Nanobody replacements against a bacterial nuclease

The binder covers a mostly helical surface of a bacterial nuclease, formed by the start of the target chain and a stretch near its end. Basic and acidic side chains lie there among hydrophobic ones.

Target sequence: MNEKHIEKKLREAVRGMGGIAAKFVSPGWDGVPDRLLLFSGGKAAFVEVKKPGGKLKPLQQKRKRQLEALGFKVYVLDGIEQIGGILDDIQTT

Starting nanobody: EVQLVESGGGLVQAGESLRLSCAASGSISNIIIMGWYRQPPGKQREGVAAIDDDGPAGYAESVKGRFAISKANAKNTVYLQMNSLRPEDTAVYYCKVITSSRNYWGQGTQVTVSS

Predicted complex (target, then binder):
Amino acid sequence: MNEKHIEKKLREAVRGMGGIAAKFVSPGWDGVPDRLLLFSGGKAAFVEVKKPGGKLKPLQQKRKRQLEALGFKVYVLDGIEQIGGILDDIQTT
Amino acid sequence: EVQLVESGGGLVQAGESLRLSCAASGSISNIIIMGWYRQPPGKQREGVAAIDDDGPAGYAESVKGRFAISKANAKNTVYLQMNSLRPEDTAVYYCKVITSSRNYWGQGTQVTVSS
């Protein structure tokens, strides 16, 4: 299982809920999560997709904390077994 | 309405095995992911294992080498073989099916592992 496969399954599952899984790019703000999930009702979450066992780099950890301090949910996704729980967590806010 | 029904839970001793089953009451179309999740006492629900049609199964690090997920060819049943059980595997186990249009959850089955 690789990062591309995991990201594909995330995007398919998000679309199945009527959401958008967009690539998030912020020039000049390094280390931001590279996926933004958008759902009806103004719900948003960030996801950093890693290959299995992959870890956030230090700057990515800092960005995750910054976004969480603003009230956004930020997930590290390194296996398809995590996708169902992430989607449930987003829906139960 | 299609329902997911888990079975195979129970009380076992550490080191023993259990096999969980999850059966759908009818047909489910356009399955993306079938998976098992668990909620340990006083903790958040966590992913355990998942399978799709395209690639290898995914496992949480804490269960790799001990648990095996599989599915029947008819796509109506998913199994979780749980070997070498430990007290920390104690949880309510839930089946979930993610499709292109909706998701299905089971009601959960209790697994208790005593030392």

Every structure here is computed, and every binding outcome is a prediction drawn from a modelled interface, not a measurement. Residues are numbered sequentially along each chain, not by an antibody scheme. Each candidate makes one replacement in the binder and is compared with the reference, the best design so far.

Candidate 1. Is p.Ile32Lys, in CDR1, predicted to impair binding? Result: Yes, predicted binding is impaired. Lysine lies against target Glu12 as isoleucine does, but forms no salt bridge with it. Binder Asp53 gains a bridge to target Lys9 while nearing the like-charged Glu12. Binder Ile33 loses its packing on target Ile83, and binder Lys96 its bridge to target Asp88, which may explain the decline.

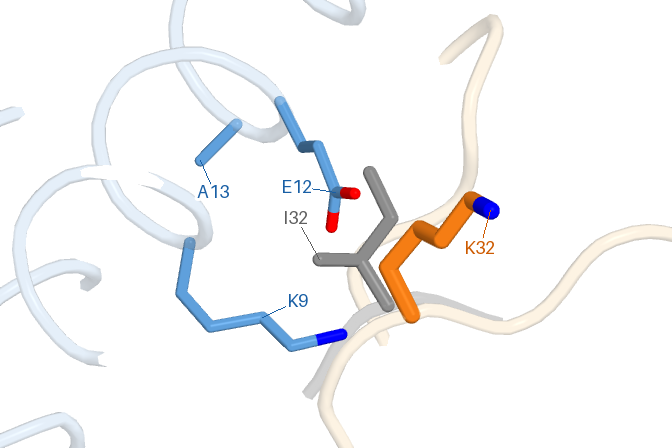
The p.Ile32Lys site with target Lys9, Glu12 and Ala13, showing the old side chain in gray, the new one in orange and target residues in blue. Throughout, dashed lines are the polar contacts of just the one model drawn; some don't hold up in repeat predictions, and the text doesn't count them.

Candidate 2. Could p.Asp52Gln, in CDR2, give a tighter modelled hold? Result: No, the predicted hold stays similar. Aspartate hydrogen-bonds to target His5 and packs on Lys9 and Ile80. Glutamine keeps all this, adding packing on His5 and a hydrogen bond to Lys9. Target Lys9 also bonds to the backbone of binder Ile32 but loses packing with binder Asp54. A negative charge seems dispensable here.

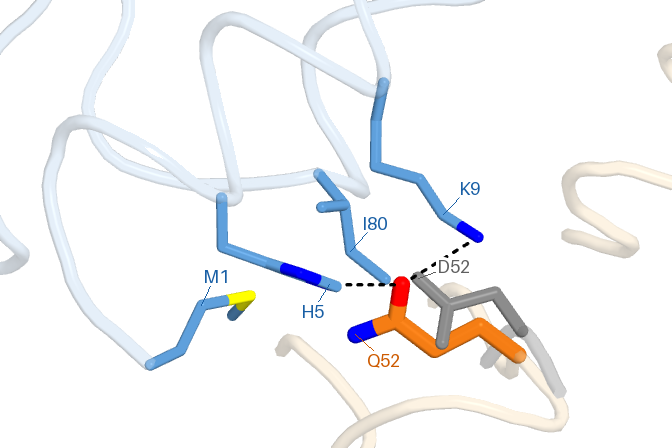
The p.Asp52Gln site with target Met1, His5, Lys9 and Ile80.

Candidate 3. Is the predicted effect of p.Arg102Gly, in CDR3, enhancing, neutral or detrimental? Result: Enhancing, in the model. Arginine only grazes target Gly16, whereas glycine forms a backbone-to-backbone hydrogen bond with it. Glycine's flexibility probably lets the loop settle against the helix. The gain comes even though binder Lys96 loses its salt bridge to target Asp88. This candidate becomes the reference.

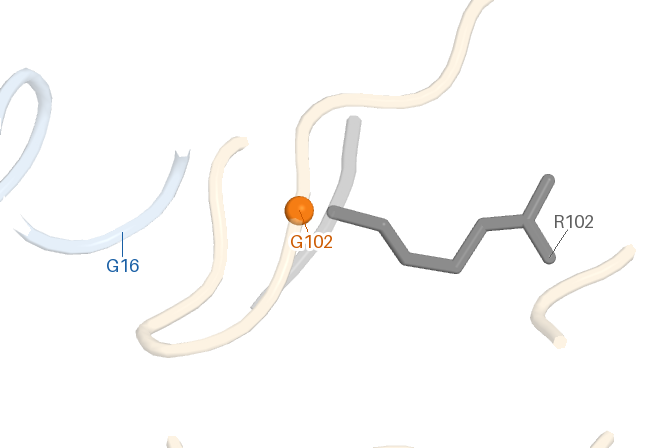
The p.Arg102Gly site with target Gly16.

Candidate 4. Does p.Pro56Thr, in CDR2, represent an improvement in predicted binding? Result: Yes, a predicted improvement. Proline rests on target Met1, while threonine reaches both Met1 and His5. Binder Asp52 gains packing on target Ile80, and binder Asp53 bridges to target Lys9, though close to Glu12. Binder Asp54 loses a bridge to target Lys8 and packing on Lys9. Broader contact and a less constrained loop may outweigh those losses. The replacement joins Gly102 in the reference.

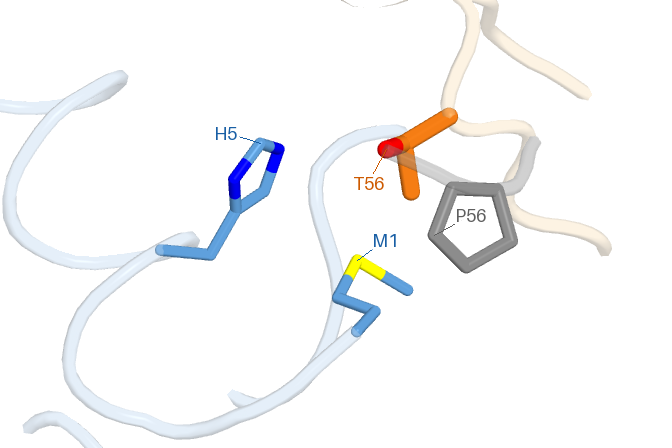
The p.Pro56Thr site with target Met1 and His5.

Candidate 5. Does p.Asn103Gln, in CDR3, outperform the reference at modelled binding? Result: No, they are predicted to perform alike. Both neutral amides lie against target Met17, and the extra methylene finds no new partner. Asn103 stays.

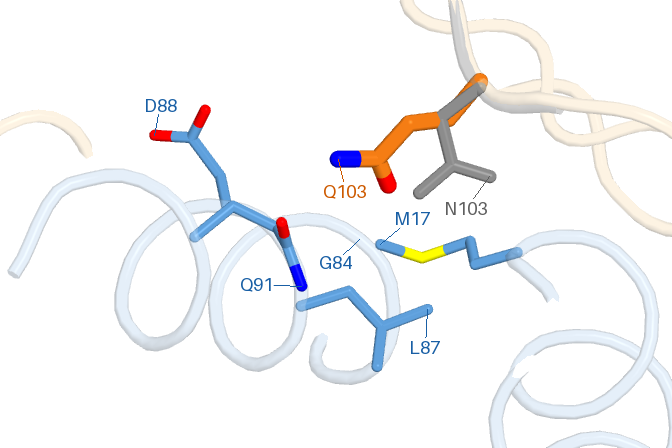
The p.Asn103Gln site with target Met17, Gly84, Leu87, Asp88 and Gln91.

Candidate 6. Compared with the reference, has predicted binding improved with p.Gly58Asp, in CDR2? Result: No, predicted binding has declined sharply. Glycine sits lightly against target Met1, Ile80 and Glu81. With aspartate, the binder cannot be placed reliably, so any explanation is tentative. Crowding and repulsion from Glu81 are both plausible.

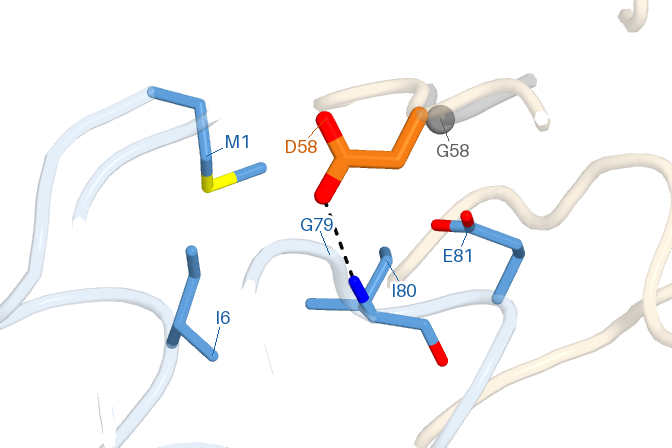
The p.Gly58Asp site with target Met1, Ile80 and Glu81.

Candidate 7. Is p.Gly58Ser, at the same CDR2 position, predicted to impair binding? Result: No, predicted binding is left intact. Where glycine makes only glancing contact, serine packs on target Met1 and hydrogen-bonds to Glu81. A small hydroxyl-bearing side chain appears to fit, but brings no clear advantage, so Gly58 remains.

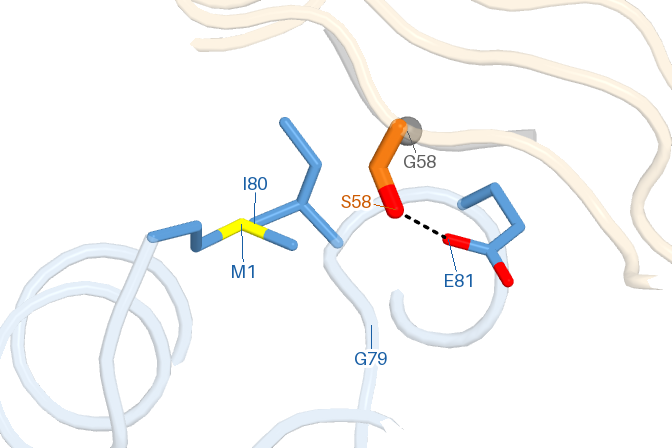
The p.Gly58Ser site with target Met1, Gly79, Ile80 and Glu81.

Candidate 8. Could p.Gly58Val give a tighter modelled hold? Result: No, the predicted hold is much looser. Glycine's light contact with target Met1, Ile80 and Glu81 gives way to a complex with no dependable arrangement. Valine is uncharged, which suggests that branched bulk alone is enough to disturb this spot.

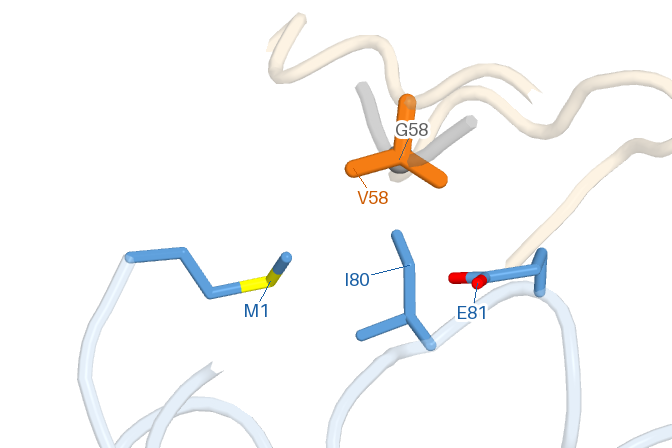
The p.Gly58Val site with target Met1, Ile80 and Glu81.

Candidate 9. How should the predicted effect of p.Gly58Leu on affinity be classified? Result: Strongly detrimental, by prediction. Leucine might seem a natural partner for target Met1 and Ile80, which glycine only brushes, yet the model settles on no trustworthy complex. Room probably matters more here than hydrophobic character.

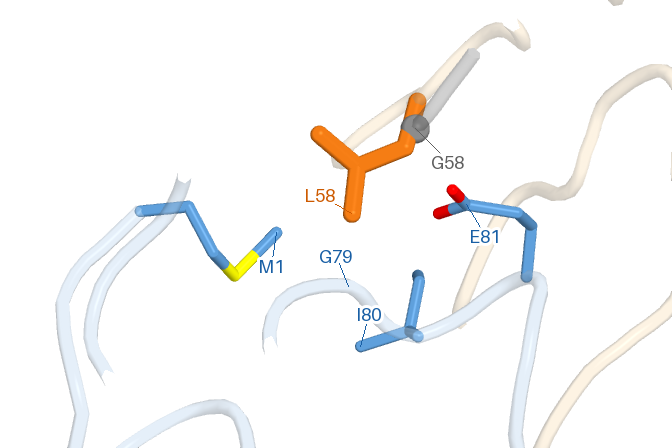
The p.Gly58Leu site with target Met1, Gly79, Ile80 and Glu81.

Candidate 10. Does p.Ile51Val, in CDR2, represent an improvement in predicted binding? Result: No, predicted binding is neither better nor worse. Both side chains have only marginal contact with target Ile80, so trimming one carbon changes little at the interface. Ile51 stays.

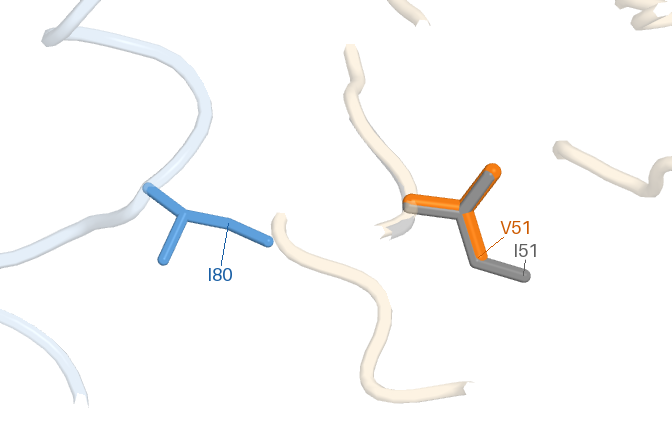
The p.Ile51Val site with target Ile80.

Candidate 11. Does p.Ile51Trp outperform the reference at modelled binding? Result: No, the predictions are alike. Even the large indole ring merely skims target Ile80, as isoleucine does. Binder Asp54 gains a salt bridge to target Lys8 without a clear benefit. Position 51 appears to contribute little directly, and the reference is unchanged.

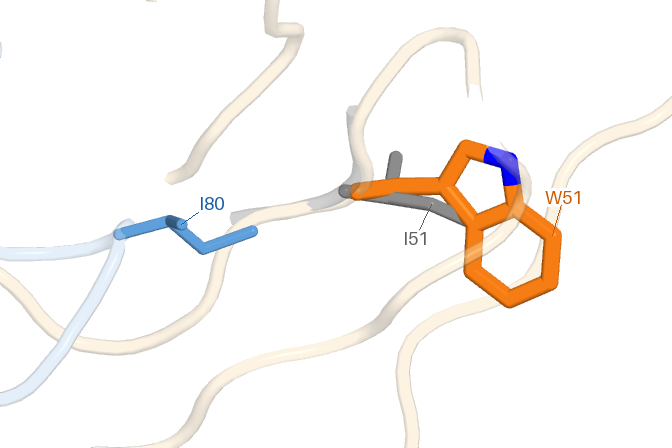
The p.Ile51Trp site with target Ile80.

Candidate 12. Against the reference, has predicted binding improved with p.Asn103Phe, in CDR3? Result: No, predicted binding has declined. Asparagine contacts target Met17, while phenylalanine spreads over Ala13, Met17 and Leu87. Binder Lys96 regains its bridge to target Asp88 but loses packing on Gly84, and binder Trp105 loses its hydrogen bond to Asp88. The ring may win its contacts at the expense of its neighbours' fit.

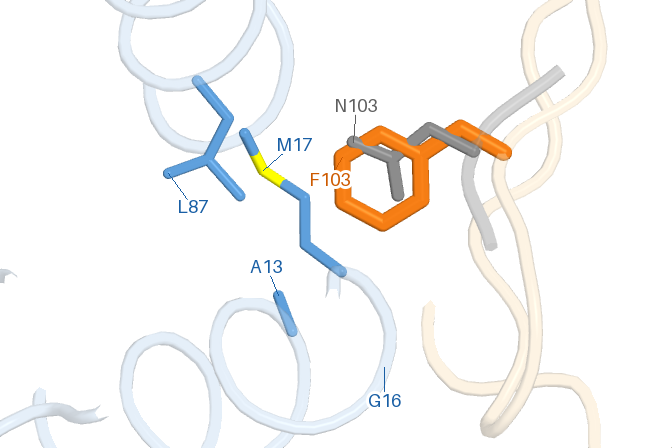
The p.Asn103Phe site with target Ala13, Gly16, Met17 and Leu87.

Candidate 13. Is p.Gly58Glu, in CDR2, predicted to impair binding? Result: Yes, predicted binding is severely impaired. No reliable placement of the binder emerges. Glutamate would bring both bulk and negative charge to where glycine skirts target Met1, Ile80 and Glu81. Since valine and leucine also fare badly, size is the likelier common cause.

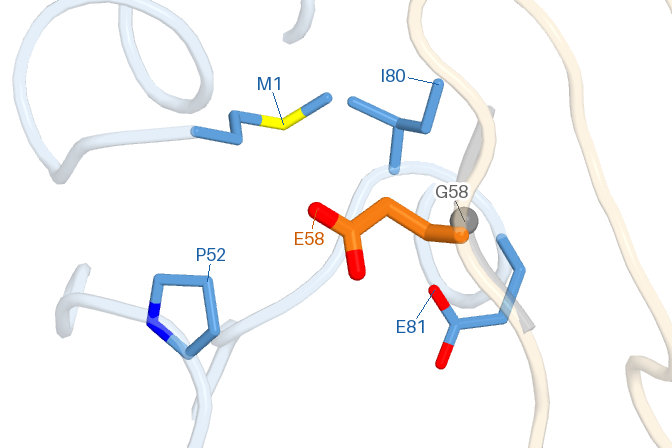
The p.Gly58Glu site with target Met1, Pro52, Ile80 and Glu81.

Candidate 14. Could p.Asp52His, in CDR2, give a tighter modelled hold? Result: No, a far looser hold is predicted. Histidine keeps contact with target Lys9, trades Ile80 for Ile83 and lacks aspartate's hydrogen bond to His5. The whole binder shifts: its Ile32 moves from target Glu12 to Ala13, Gly16 and Met17, and its Tyr37 loses both hydrogen bond and packing with target Gly84. The rigid ring apparently cannot preserve the bond that aspartate and glutamine share.

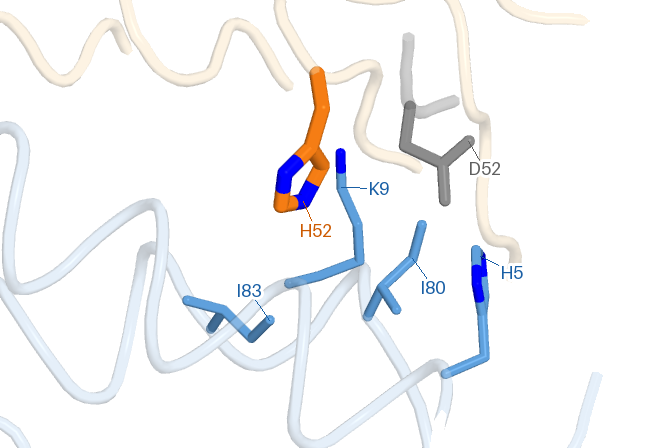
The p.Asp52His site with target His5, Lys9, Ile80 and Ile83.

Candidate 15. Is the predicted effect of p.Ile32Ser, in CDR1, enhancing, neutral or detrimental? Result: Strongly detrimental, in the model. Serine swaps isoleucine's packing on target Glu12 for a hydrogen bond. Binder Ile33 comes off target Ile83, as it does with lysine at position 32, and binder Asp54 comes off target His5. Isoleucine's hydrophobic bulk may help seat the surrounding loop.

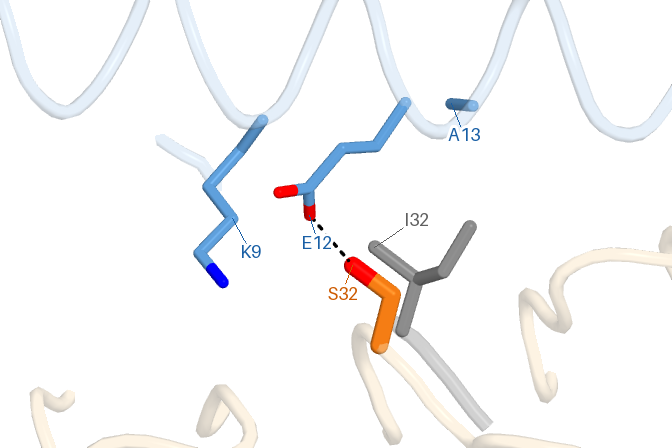
The p.Ile32Ser site with target Lys9, Glu12 and Ala13.

Candidate 16. Does p.Asp54Glu, in CDR2, represent an improvement in predicted binding? Result: Yes, the prediction improves. Aspartate packs on target His5 and forms a salt bridge with Lys9. Glutamate keeps both, adding packing on Lys9 and a second bridge to Lys8. Its extra length probably lets one acidic group serve both lysines. This candidate becomes the reference.

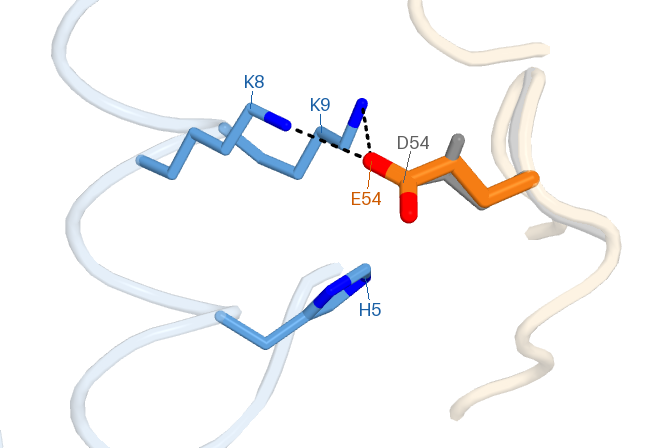
The p.Asp54Glu site with target His5, Lys8 and Lys9.

Candidate 17. Does p.Thr56Gly, in CDR2, outperform the reference at modelled binding? Result: No, it is predicted to underperform by a wide margin. Threonine packs on target Met1 and His5, whereas glycine only brushes Met1 and Ile80. Binder Glu54 also ends up near the like-charged target Glu12. Lost packing and a floppier loop could both contribute.

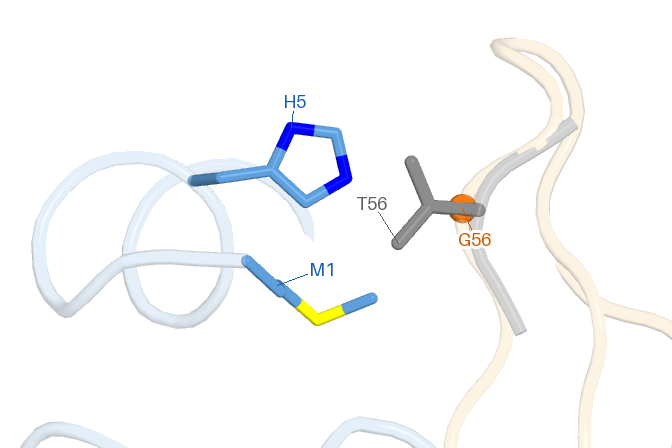
The p.Thr56Gly site with target Met1 and His5.

Candidate 18. Compared with the reference, has predicted binding improved with p.Ser101Asn, in CDR3? Result: No, predicted binding is on a par. Either small polar residue makes only fleeting contact with target Gly16, suggesting a position at the rim of the interface. Ser101 stays.

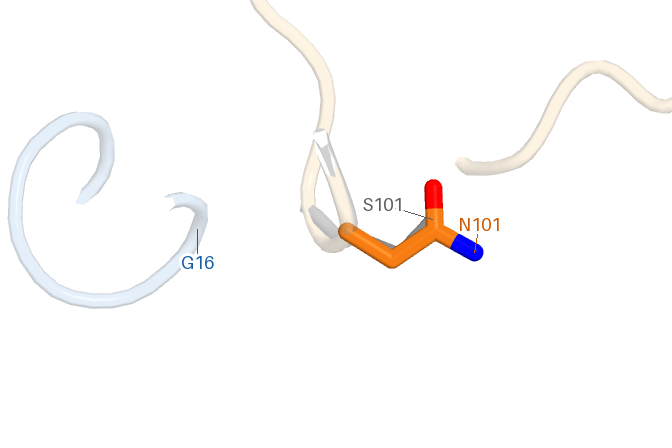
The p.Ser101Asn site with target Gly16.

Candidate 19. Is p.Asn103Glu, in CDR3, predicted to impair binding? Result: Yes, predicted binding is impaired. Glutamate keeps asparagine's packing on target Met17 but puts a negative charge near target Asp88. Because the similarly sized glutamine is tolerated, repulsion is the likely cause.

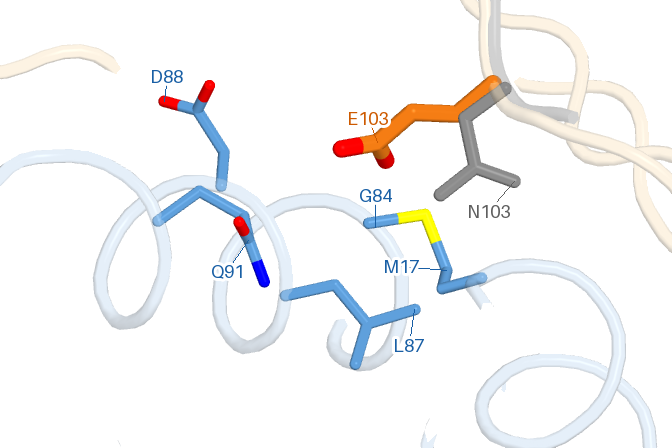
The p.Asn103Glu site with target Met17, Gly84, Leu87, Asp88 and Gln91.

The best design overall is candidate 16, which carries p.Asp54Glu, p.Pro56Thr and p.Arg102Gly. It is predicted to bind far better than the starting nanobody, and its modelled interface is of moderate confidence.

Final nanobody: EVQLVESGGGLVQAGESLRLSCAASGSISNIIIMGWYRQPPGKQREGVAAIDDEGTAGYAESVKGRFAISKANAKNTVYLQMNSLRPEDTAVYYCKVITSSGNYWGQGTQVTVSS

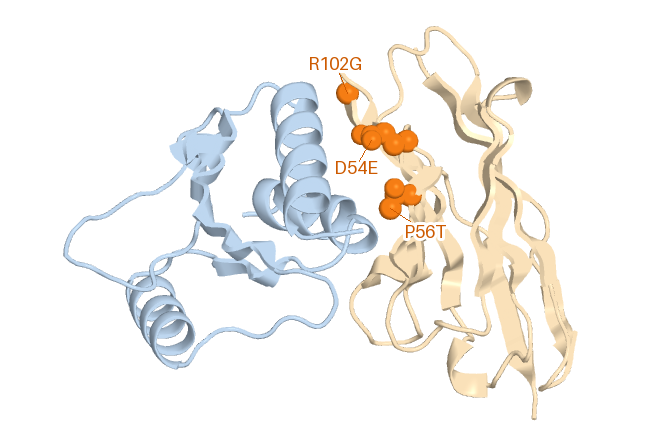
The whole final complex, with the target in pale blue, the binder in pale orange and the side chains that differ from the start as orange spheres.

What does this target want from a binder? In CDR2, the predictions favor a long acidic side chain at position 54 to pair with target Lys8 and Lys9, threonine at 56 to cover target Met1 and His5, and aspartate or glutamine at 52 to hydrogen-bond to His5. Position 58 should stay as small as glycine or serine. In CDR1, they favor isoleucine at 32 against target Glu12. In CDR3, they favor glycine at 102 for a backbone bond to target Gly16, and a neutral amide at 103 against target Met17.

Binder Ile33, Tyr37, Ala50, Lys96, Ile98 and Trp105 complete the modelled interface on target Ala13, Ile80, Glu81, Ile83, Gly84 and Asp88, though none is itself varied. Positions 51 and 101 tolerate the replacements tried. The predictions argue against larger side chains at 58, histidine at 52, glycine at 56, lysine or serine at 32, and phenylalanine or glutamate at 103. They also suggest that an added contact is worth little if it unseats its neighbours.